The target was large ribosomal subunit protein eL22 from Schizosaccharomyces pombe.

Target sequence: MVKKNTKVSNKYIIDATAAVNDKIFDVAAFEKYLIDRIKVDGKTGNLGSSVVVSREGSSKIAVIAHIDFSGRYLKYLTKKFLKKHSLRDWLRVVSTKKGVYELRYYNVVVGNDEEEQ

Starting antibody Fv: VH: EVQLVESGGGLVQPGRSLRLSCTASGFTFSKYIMSWVRQAPGKGLEWVAEITTKFLSYHTEYAESVKGRFTISRDDSKSIVYLQMNSLRTEDTALYYCTREGPAYNRGIDRLVYFMDVWGKGTTVTVSS VL: DIQMTQSPSSVSASVGDRVTITCRASQSISRRLNWYQQKPGKAPKLLIYAASNLQSGVPSRFSGSGSGTDFTLTISSLQPEDFASYFCQQSASSRSTFGGGTKVEME

In silico complex, binder last:
């Protein structure tokens, strides 16, 4: 029987392998973004030991939450990061299984000149 | 129209330096990987260097033949990519092209592929005593 | 670095001929191979990207095929404007490399 905190921690993985290998995604920048932007008790920069963001290999980010923390919130922040860096035209966030998200390509039209507009 | 214009070529002695410039227009320069490709007289194409975007921390790659001597850089505010060529050798004699690398999604491999979709007309570098 | 071996180095052909150019990579590059055309005194021009995708404005007589290590560029019926040099290029590694080129010239 657990003798103290019975709250179950959740682990989330964001797999950016394809985008990293294809030179359109910087996982280090994304890690820093999550550290800076995840709110704990309504405040950013307040992770402490409640939420741990770390690299898992060269192309994945692990988020371990010891507090109430939803996958939807992580997906939201990931989409905001993509928008901030003009990656929404290329990448979407797909849940591949429970607690695992993958950055996958849209089926986009080829057009290197479209950004001139 | 999308355009790349190289300048700064010339005749120099071995051991000297030159700086090439490539001015881009007609597209959002800061979003593209840029490269230099050279062609010695009567010879084929040789990739020289590439530089990525600000988001990718301006990471650079160099052909082994120029690594340590050449430095690629960019100024996104001016839409210019540079090639600083130090310790020039006679084998560096070539027409130097600036290129834009466009990605496209390829459904068959579910990945991006890169290709040089825009080329300048080149600037000539002659290294001779 | 990935070595690209292109053959033949030159071919003499007549208008209307079918021309085939091959490119072999020293290791698998999947479909990350591009073809460029260069006419005398001009900059190279992209013809085909990702092994088989025609660039906009490229005539349908050009086609590309292959995956892995062996790739082919085919001109189904050679036209007068097709006398040029052709280069393959791998974009699979961080250090891109070109094949040695193939000069297609009038017989």

All structures and binding outcomes described here were computed, and none was measured.

## Variant 1: VH P103K

Carrying VH P103K (each chain numbered sequentially), the binder formed a stronger predicted interaction than the starting design, the first template. In CDR-H3, Pro103 had rested against target Trp90, whereas Lys103 reached both Trp90 and Ile24, probably because its long aliphatic stem could span the two hydrophobic side chains. VH Ser57 also gained a hydrogen bond to target Asp26. This variant became the template.

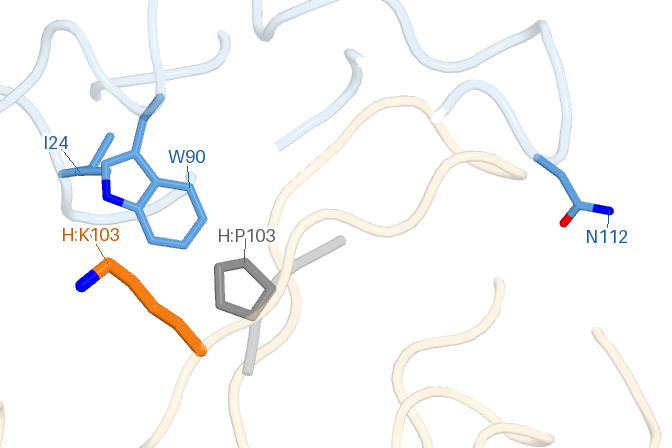
VH P103K beside target Ile24, Trp90 and Asn112, with the old side chain in gray, the new one in orange and target residues in blue. Throughout, dashed lines are the polar contacts of just the one model drawn; only those that persist from model to model count as bonds in the text.

## Variant 2: VH E101Q, R107P, G108D and Y114W

Together, VH E101Q, R107P, G108D and Y114W were expected to leave binding essentially unchanged. Trp114 kept the tyrosine's hydrogen bond to the target Asp22 backbone, but exchanged the one to Lys23 for packing against Ile24. Pro107 gave up target Val109 and only grazed Asn107, while VH positions 101 and 108 made no lasting contact. Gains at the target's acidic tail may have offset losses at VH Ile33, Leu56 and Ser57. The template was retained.

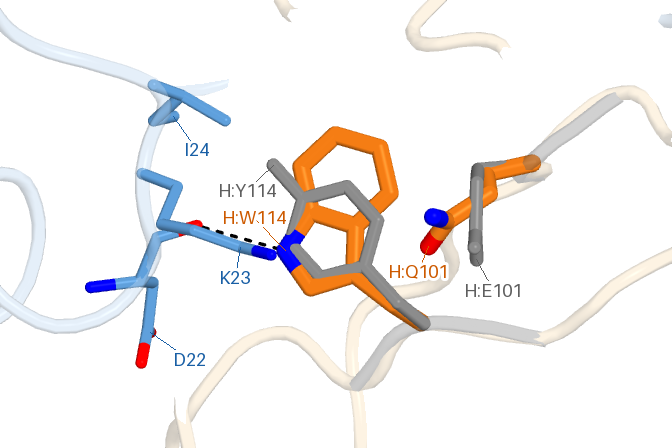
VH Y114W and E101Q with target Asp22, Lys23 and Ile24, the old binder superimposed on the new pose.

## Variant 3: VH T53I, F55Y, L112I and Y114W

Modelling suggested that, upon VH T53I, F55Y, L112I and Y114W, the binder retained about the same affinity. Tyr55 preserved the phenylalanine's contacts with target Phe25, Asp26, Phe81, His85 and Leu87, adding a hydrogen bond to the Asp26 backbone. Ile112 released target Ile24, which Trp114 picked up, and Ile53 had no stable partner. New polar contacts with the target's tail came alongside lost packing at VH Ile33 and Leu56. The edits were not adopted.

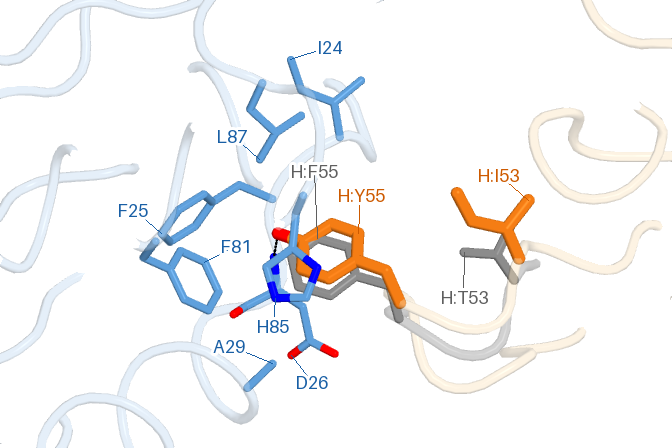
VH F55Y and T53I with target Phe25, Asp26, Phe81, His85 and Leu87.

## Variant 4: VH I33Y, F55L, K103I and Y105H

When VH I33Y, F55L, K103I and Y105H were assessed, the binder fell far below the template in predicted binding. It could not be placed reliably, so its new contacts were unknown. The edits altered the partners of target Lys23, the Phe81 pocket, Trp90 and Tyr105, respectively. Loss of the aromatic ring at VH position 55 was one plausible cause among several.

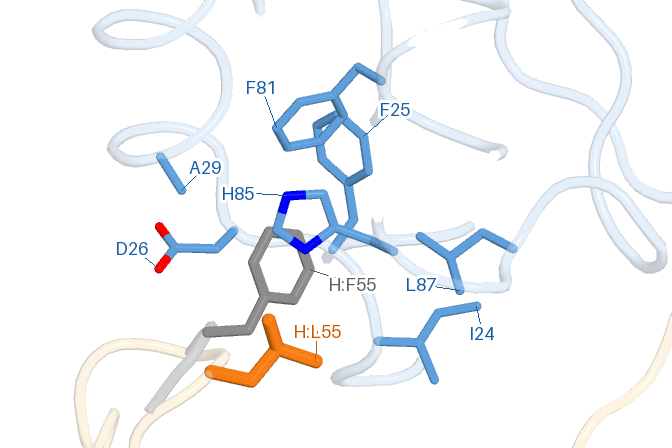
VH F55L with target Phe25, Phe81, His85 and Leu87.

## Variant 5: VH F55L, L56W, D110F and L112I

In the presence of VH F55L, L56W, D110F and L112I, modelled binding appeared greatly diminished, and no dependable complex emerged. In the template, VH Leu56 lay along target Lys23, Ile24 and Phe25, where tryptophan may have been too bulky. L112I had been tolerated in variant 3, which cast more suspicion on the other edits, including the recurring F55L.

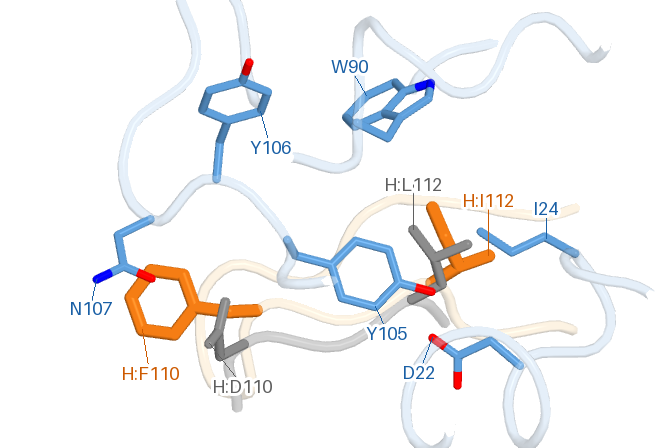
VH L112I and D110F with target Asp22, Ile24, Trp90 and Tyr105.

## Variant 6: VH D110N

Carrying VH D110N, the binder formed a weaker predicted interaction than the template. Aspartate and asparagine alike only brushed target Tyr105, so the local contacts did not explain the decline. Elsewhere, VH Ile33, Leu56 and Ser57 lost contacts, while VH Lys31 and Arg107 gained hydrogen bonds to target Ser86 and Asn107. The negative charge may have helped to position the loop.

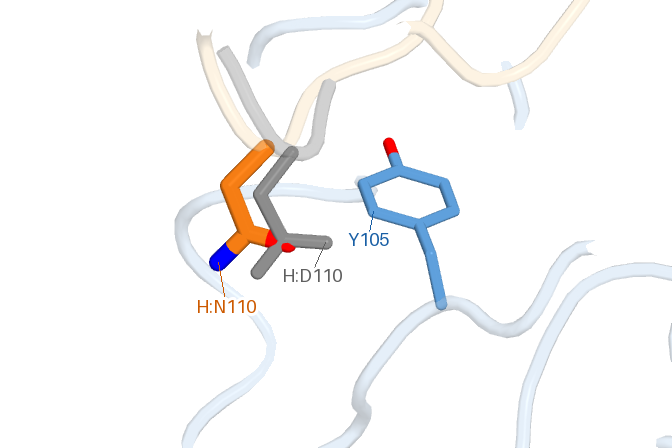
VH D110N beside target Tyr105.

## Variant 7: VH R111W

VH R111W was expected to weaken binding severely. Arg111 had lain against target Ala18 and formed a salt bridge with Asp22, but with tryptophan the binder's position became uncertain. Because this edit stood alone, it marked the arginine as important, most likely because a rigid, neutral indole could not replace its pairing with the carboxylate.

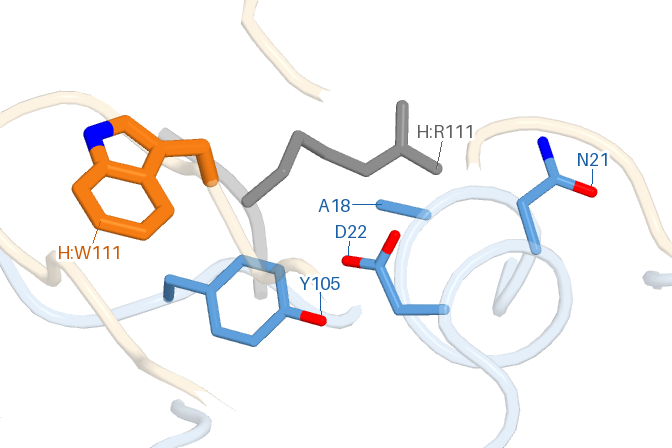
VH R111W with target Ala18, Asn21, Asp22 and Tyr105.

## Variant 8: VH I33W, K103V, R107V and L112F

Modelling suggested that, upon VH I33W, K103V, R107V and L112F, the binder lost much of its affinity, leaving no trustworthy arrangement to inspect. VH Leu112 had fitted among target Asp22, Ile24, Trp90 and Tyr105, a space that phenylalanine may have overfilled. Valine may also have lacked the reach of VH Lys103, but the contributions could not be separated.

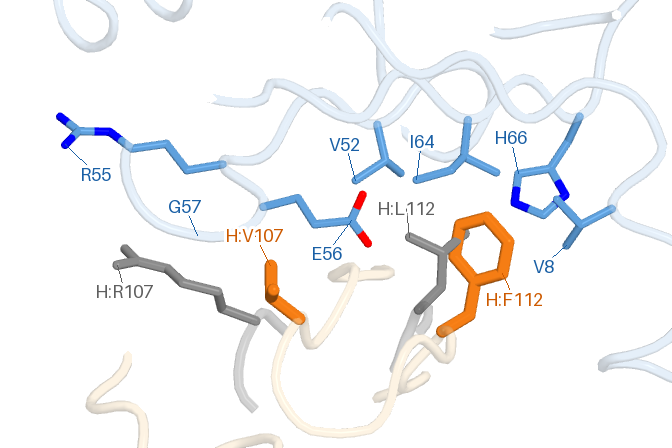
VH L112F and R107V with target Val52, Arg55, Glu56 and His66, the old binder superimposed on the new pose.

## Variant 9: VH K103T

Assessed with VH K103T alone, the binder underperformed the template in predicted binding by a wide margin and had no well-defined placement. A short, branched, polar threonine probably could not cover target Ile24 and Trp90 as lysine had. Since the original proline had supported a defined complex, reach was unlikely to be the whole explanation, and loop conformation may also have mattered.

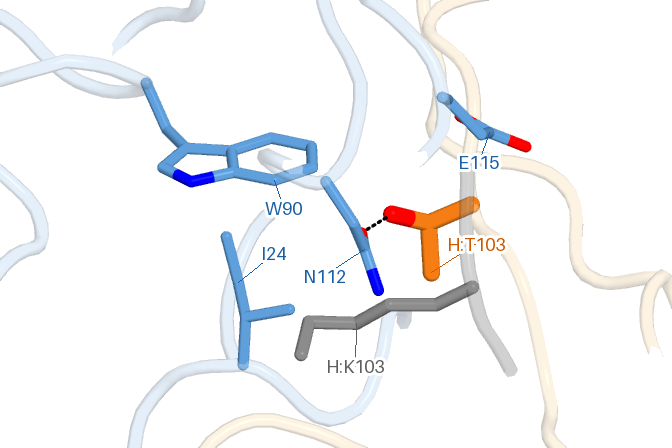
VH K103T with target Ile24, Trp90, Asn112 and Glu115.

## Variant 10: VH R107V

In the presence of VH R107V, computed binding appeared unaffected. Arg107 had leaned on target Val109, whereas valine found no persistent partner. VH Lys31 gained a hydrogen bond to target Ser86 as VH Ser57 lost its bond to Asp26. The arginine thus seemed dispensable, and the template stood.

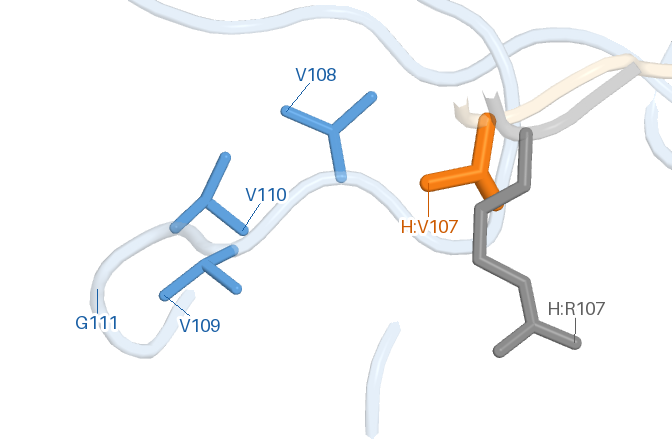
VH R107V near target Val108, Val109, Val110 and Gly111.

## Variant 11: VH F55E, L56K, R111N and L112F

Carrying VH F55E, L56K, R111N and L112F, the binder formed a far weaker predicted interaction than the template, with no credible geometry. Charged residues replaced the hydrophobic pair beside target Phe25, and asparagine could not maintain the salt bridge to target Asp22. Either change, or crowding at VH position 112, could have been responsible.

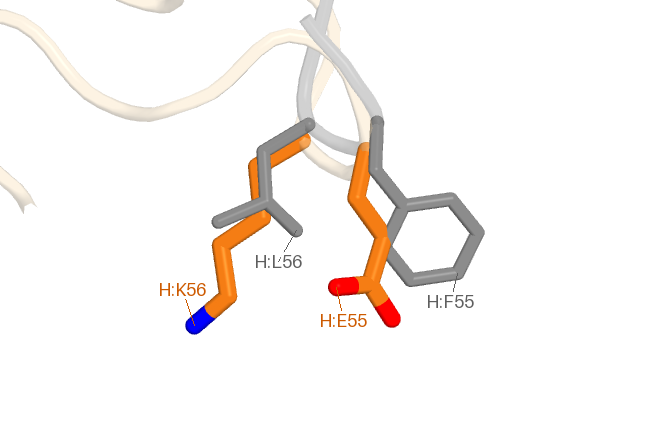
VH F55E and L56K, drawn without target residues, the old binder superimposed on the new pose.

## Variant 12: VH R107M

VH R107M was expected to leave binding much as it was. Methionine lay against target Asn107 instead of Val109, and VH Tyr32 gained hydrogen bonds to the backbone of target Asp113 and Glu114. As in variants 2 and 3, extra contacts with the tail brought no evident benefit, and the template was kept.

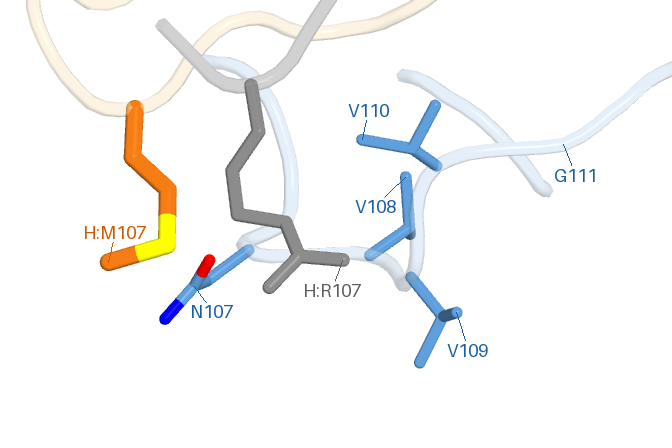
VH R107M near target Asn107, Val108 and Val109.

## Variant 13: VH I33D, S57R, Y105V and L112K

Modelling suggested that, upon VH I33D, S57R, Y105V and L112K, affinity dropped sharply, and the complex was too uncertain to interpret. The replaced residues had engaged target Lys23, Asp26, Tyr105 and the surface around Trp90, respectively. Burying a charge in place of VH Leu112 was plausibly costly, although that edit was not tested alone.

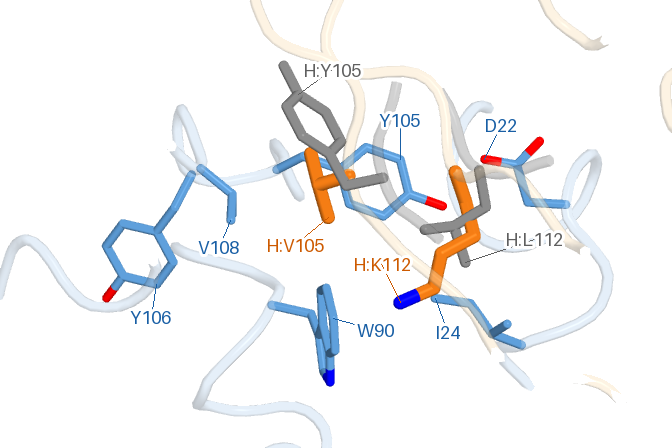
VH L112K and Y105V with target Asp22, Ile24, Trp90 and Tyr105.

## Variant 14: VH I33F, F55Y, L112I and Y114W

When VH I33F, F55Y, L112I and Y114W were assessed, the binder slightly outperformed the template in predicted binding and replaced it. Phe33 met target Lys23, as isoleucine had. Tyr55 again added a hydrogen bond to the target Asp26 backbone, and Trp114 took over target Ile24 from VH position 112, while VH Leu56 and Ser57 lost contacts.

This variant differed from variant 3 only in carrying I33F and lacking T53I. An aromatic face against the stem of target Lys23 may therefore have helped, but the margin was small and the edit was not isolated.

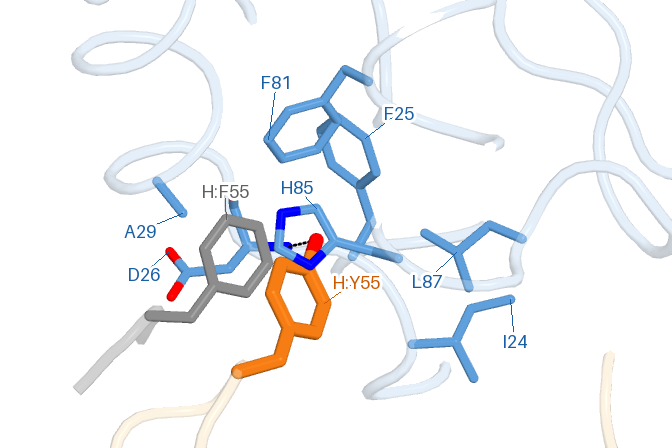
VH F55Y among target Phe25, Asp26, Phe81, His85 and Leu87.

## Variant 15: VH T53I and R107P, VL I29V and N53T

In the presence of VH T53I and R107P with VL I29V and N53T, modelled binding appeared enhanced, and this variant became the template. VH Arg107 had made no sustained contact in the preceding template, whereas Pro107 settled against target Val108. The other edited residues had no stable target partner before or after. Proline may have stiffened CDR-H3 favorably, but the pose also shifted, and variant 2 had contained R107P without benefit, so the gain could be assigned only to the combination.

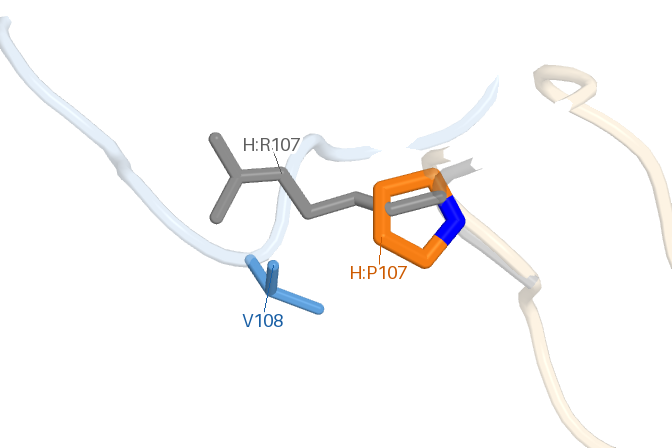
VH R107P beside target Val108.

## Variant 16: VH A104V, Y105I and R111V, VL R32K

Carrying VH A104V, Y105I and R111V with VL R32K, the binder formed a much weaker predicted interaction than the template and could not be positioned with confidence. VH Ala104 had only skimmed target Trp90, but VH Tyr105 had covered target Tyr105 through Val108, and both arginines had formed salt bridges with target Asp22. Removal of VH Arg111 was a likely contributor, given variant 7.

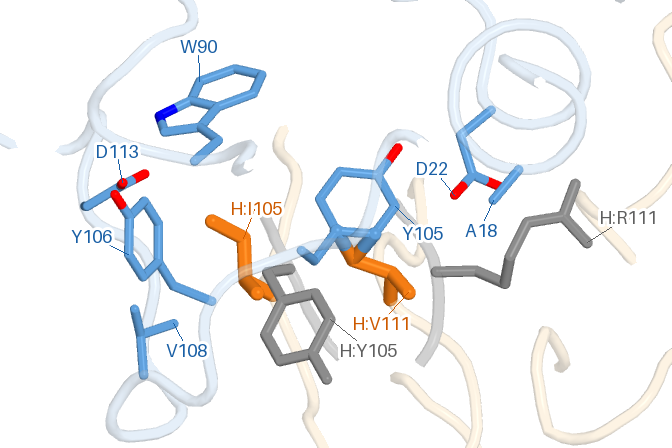
VH Y105I and R111V with target Ala18, Asp22, Tyr105, Tyr106 and Val108.

## Variant 17: VH Y55F, L56E and I112L, VL R32Y

VH Y55F, L56E and I112L with VL R32Y were expected to weaken binding greatly, and yielded no reliable structure. Y55F and I112L restored starting residues, which made the other edits likelier causes. VH Glu56 may have repelled target Asp26, which leucine had contacted, and VL Tyr32 could not supply the arginine's salt bridge to target Asp22.

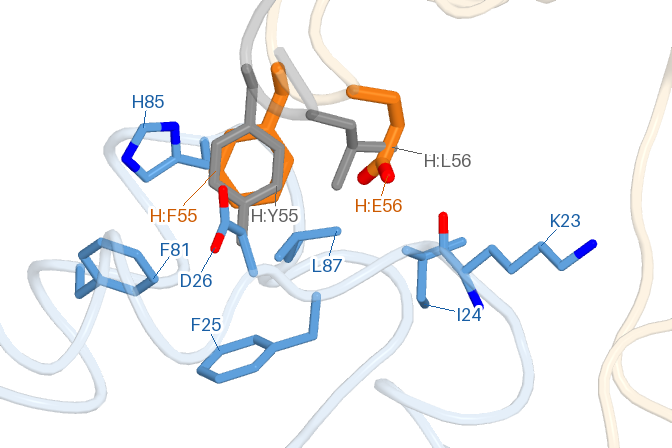
VH Y55F and L56E with target Lys23, Phe25, Asp26 and Phe81.

## Variant 18: VH K103L

Modelling suggested that, upon VH K103L, the binder lost affinity. Leucine kept target Trp90 but, like the original proline, missed Ile24, and VH Pro107 parted from target Val108. New contacts from VH Lys31 and Tyr32 to target Glu116 did not compensate. Hydrophobicity alone apparently could not substitute for the length and flexibility of lysine.

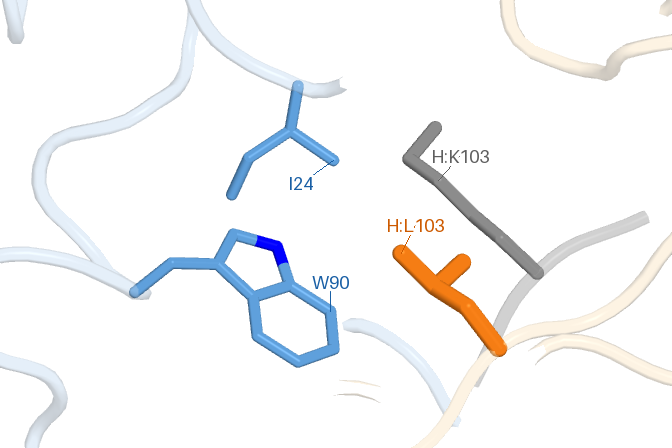
VH K103L beside target Ile24 and Trp90.

## The resulting design and the target's preferences

Variant 15 was the best design overall, with predicted binding far better than that of the starting Fv. It carried VH I33F, T53I, F55Y, P103K, R107P, L112I and Y114W, together with VL I29V and N53T.

Final sequence: VH: EVQLVESGGGLVQPGRSLRLSCTASGFTFSKYFMSWVRQAPGKGLEWVAEITIKYLSYHTEYAESVKGRFTISRDDSKSIVYLQMNSLRTEDTALYYCTREGKAYNPGIDRIVWFMDVWGKGTTVTVSS VL: DIQMTQSPSSVSASVGDRVTITCRASQSVSRRLNWYQQKPGKAPKLLIYAASTLQSGVPSRFSGSGSGTDFTLTISSLQPEDFASYFCQQSASSRSTFGGGTKVEME

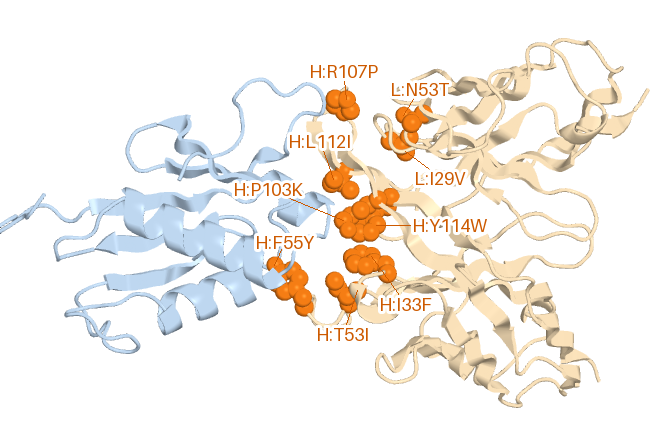
The whole final complex, with the target in pale blue, the binder in pale orange and side chains that differ from the start as orange spheres.

The predictions favored complementary charges around target Asp22 and Lys23. In the confidently modelled final interface, VH Arg111 and VL Arg32 paired with Asp22, whose backbone accepted a hydrogen bond from VH Trp114. VH Glu50 paired with Lys23, against which VH Phe33 and Trp114 also lay.

Around these charges, the predictions favored closely fitted nonpolar surfaces: tyrosine or phenylalanine at VH position 55 for the pocket of target Phe25, Phe81, His85 and Leu87, lysine at VH position 103 across target Ile24 and Trp90, and isoleucine or leucine at VH position 112 against target Trp90 and Tyr105. VH Tyr105 and Pro107 extended the interface to target Val108, although VH position 107 tolerated varied side chains.

Single edits argued against threonine or leucine in place of VH Lys103, tryptophan in place of VH Arg111, and asparagine in place of VH Asp110. Combined edits argued, less certainly, against a nonaromatic residue at VH position 55 and against charged or bulky aromatic residues at VH positions 56 and 112. Added contacts with the target's acidic tail brought no evident gain in predicted binding.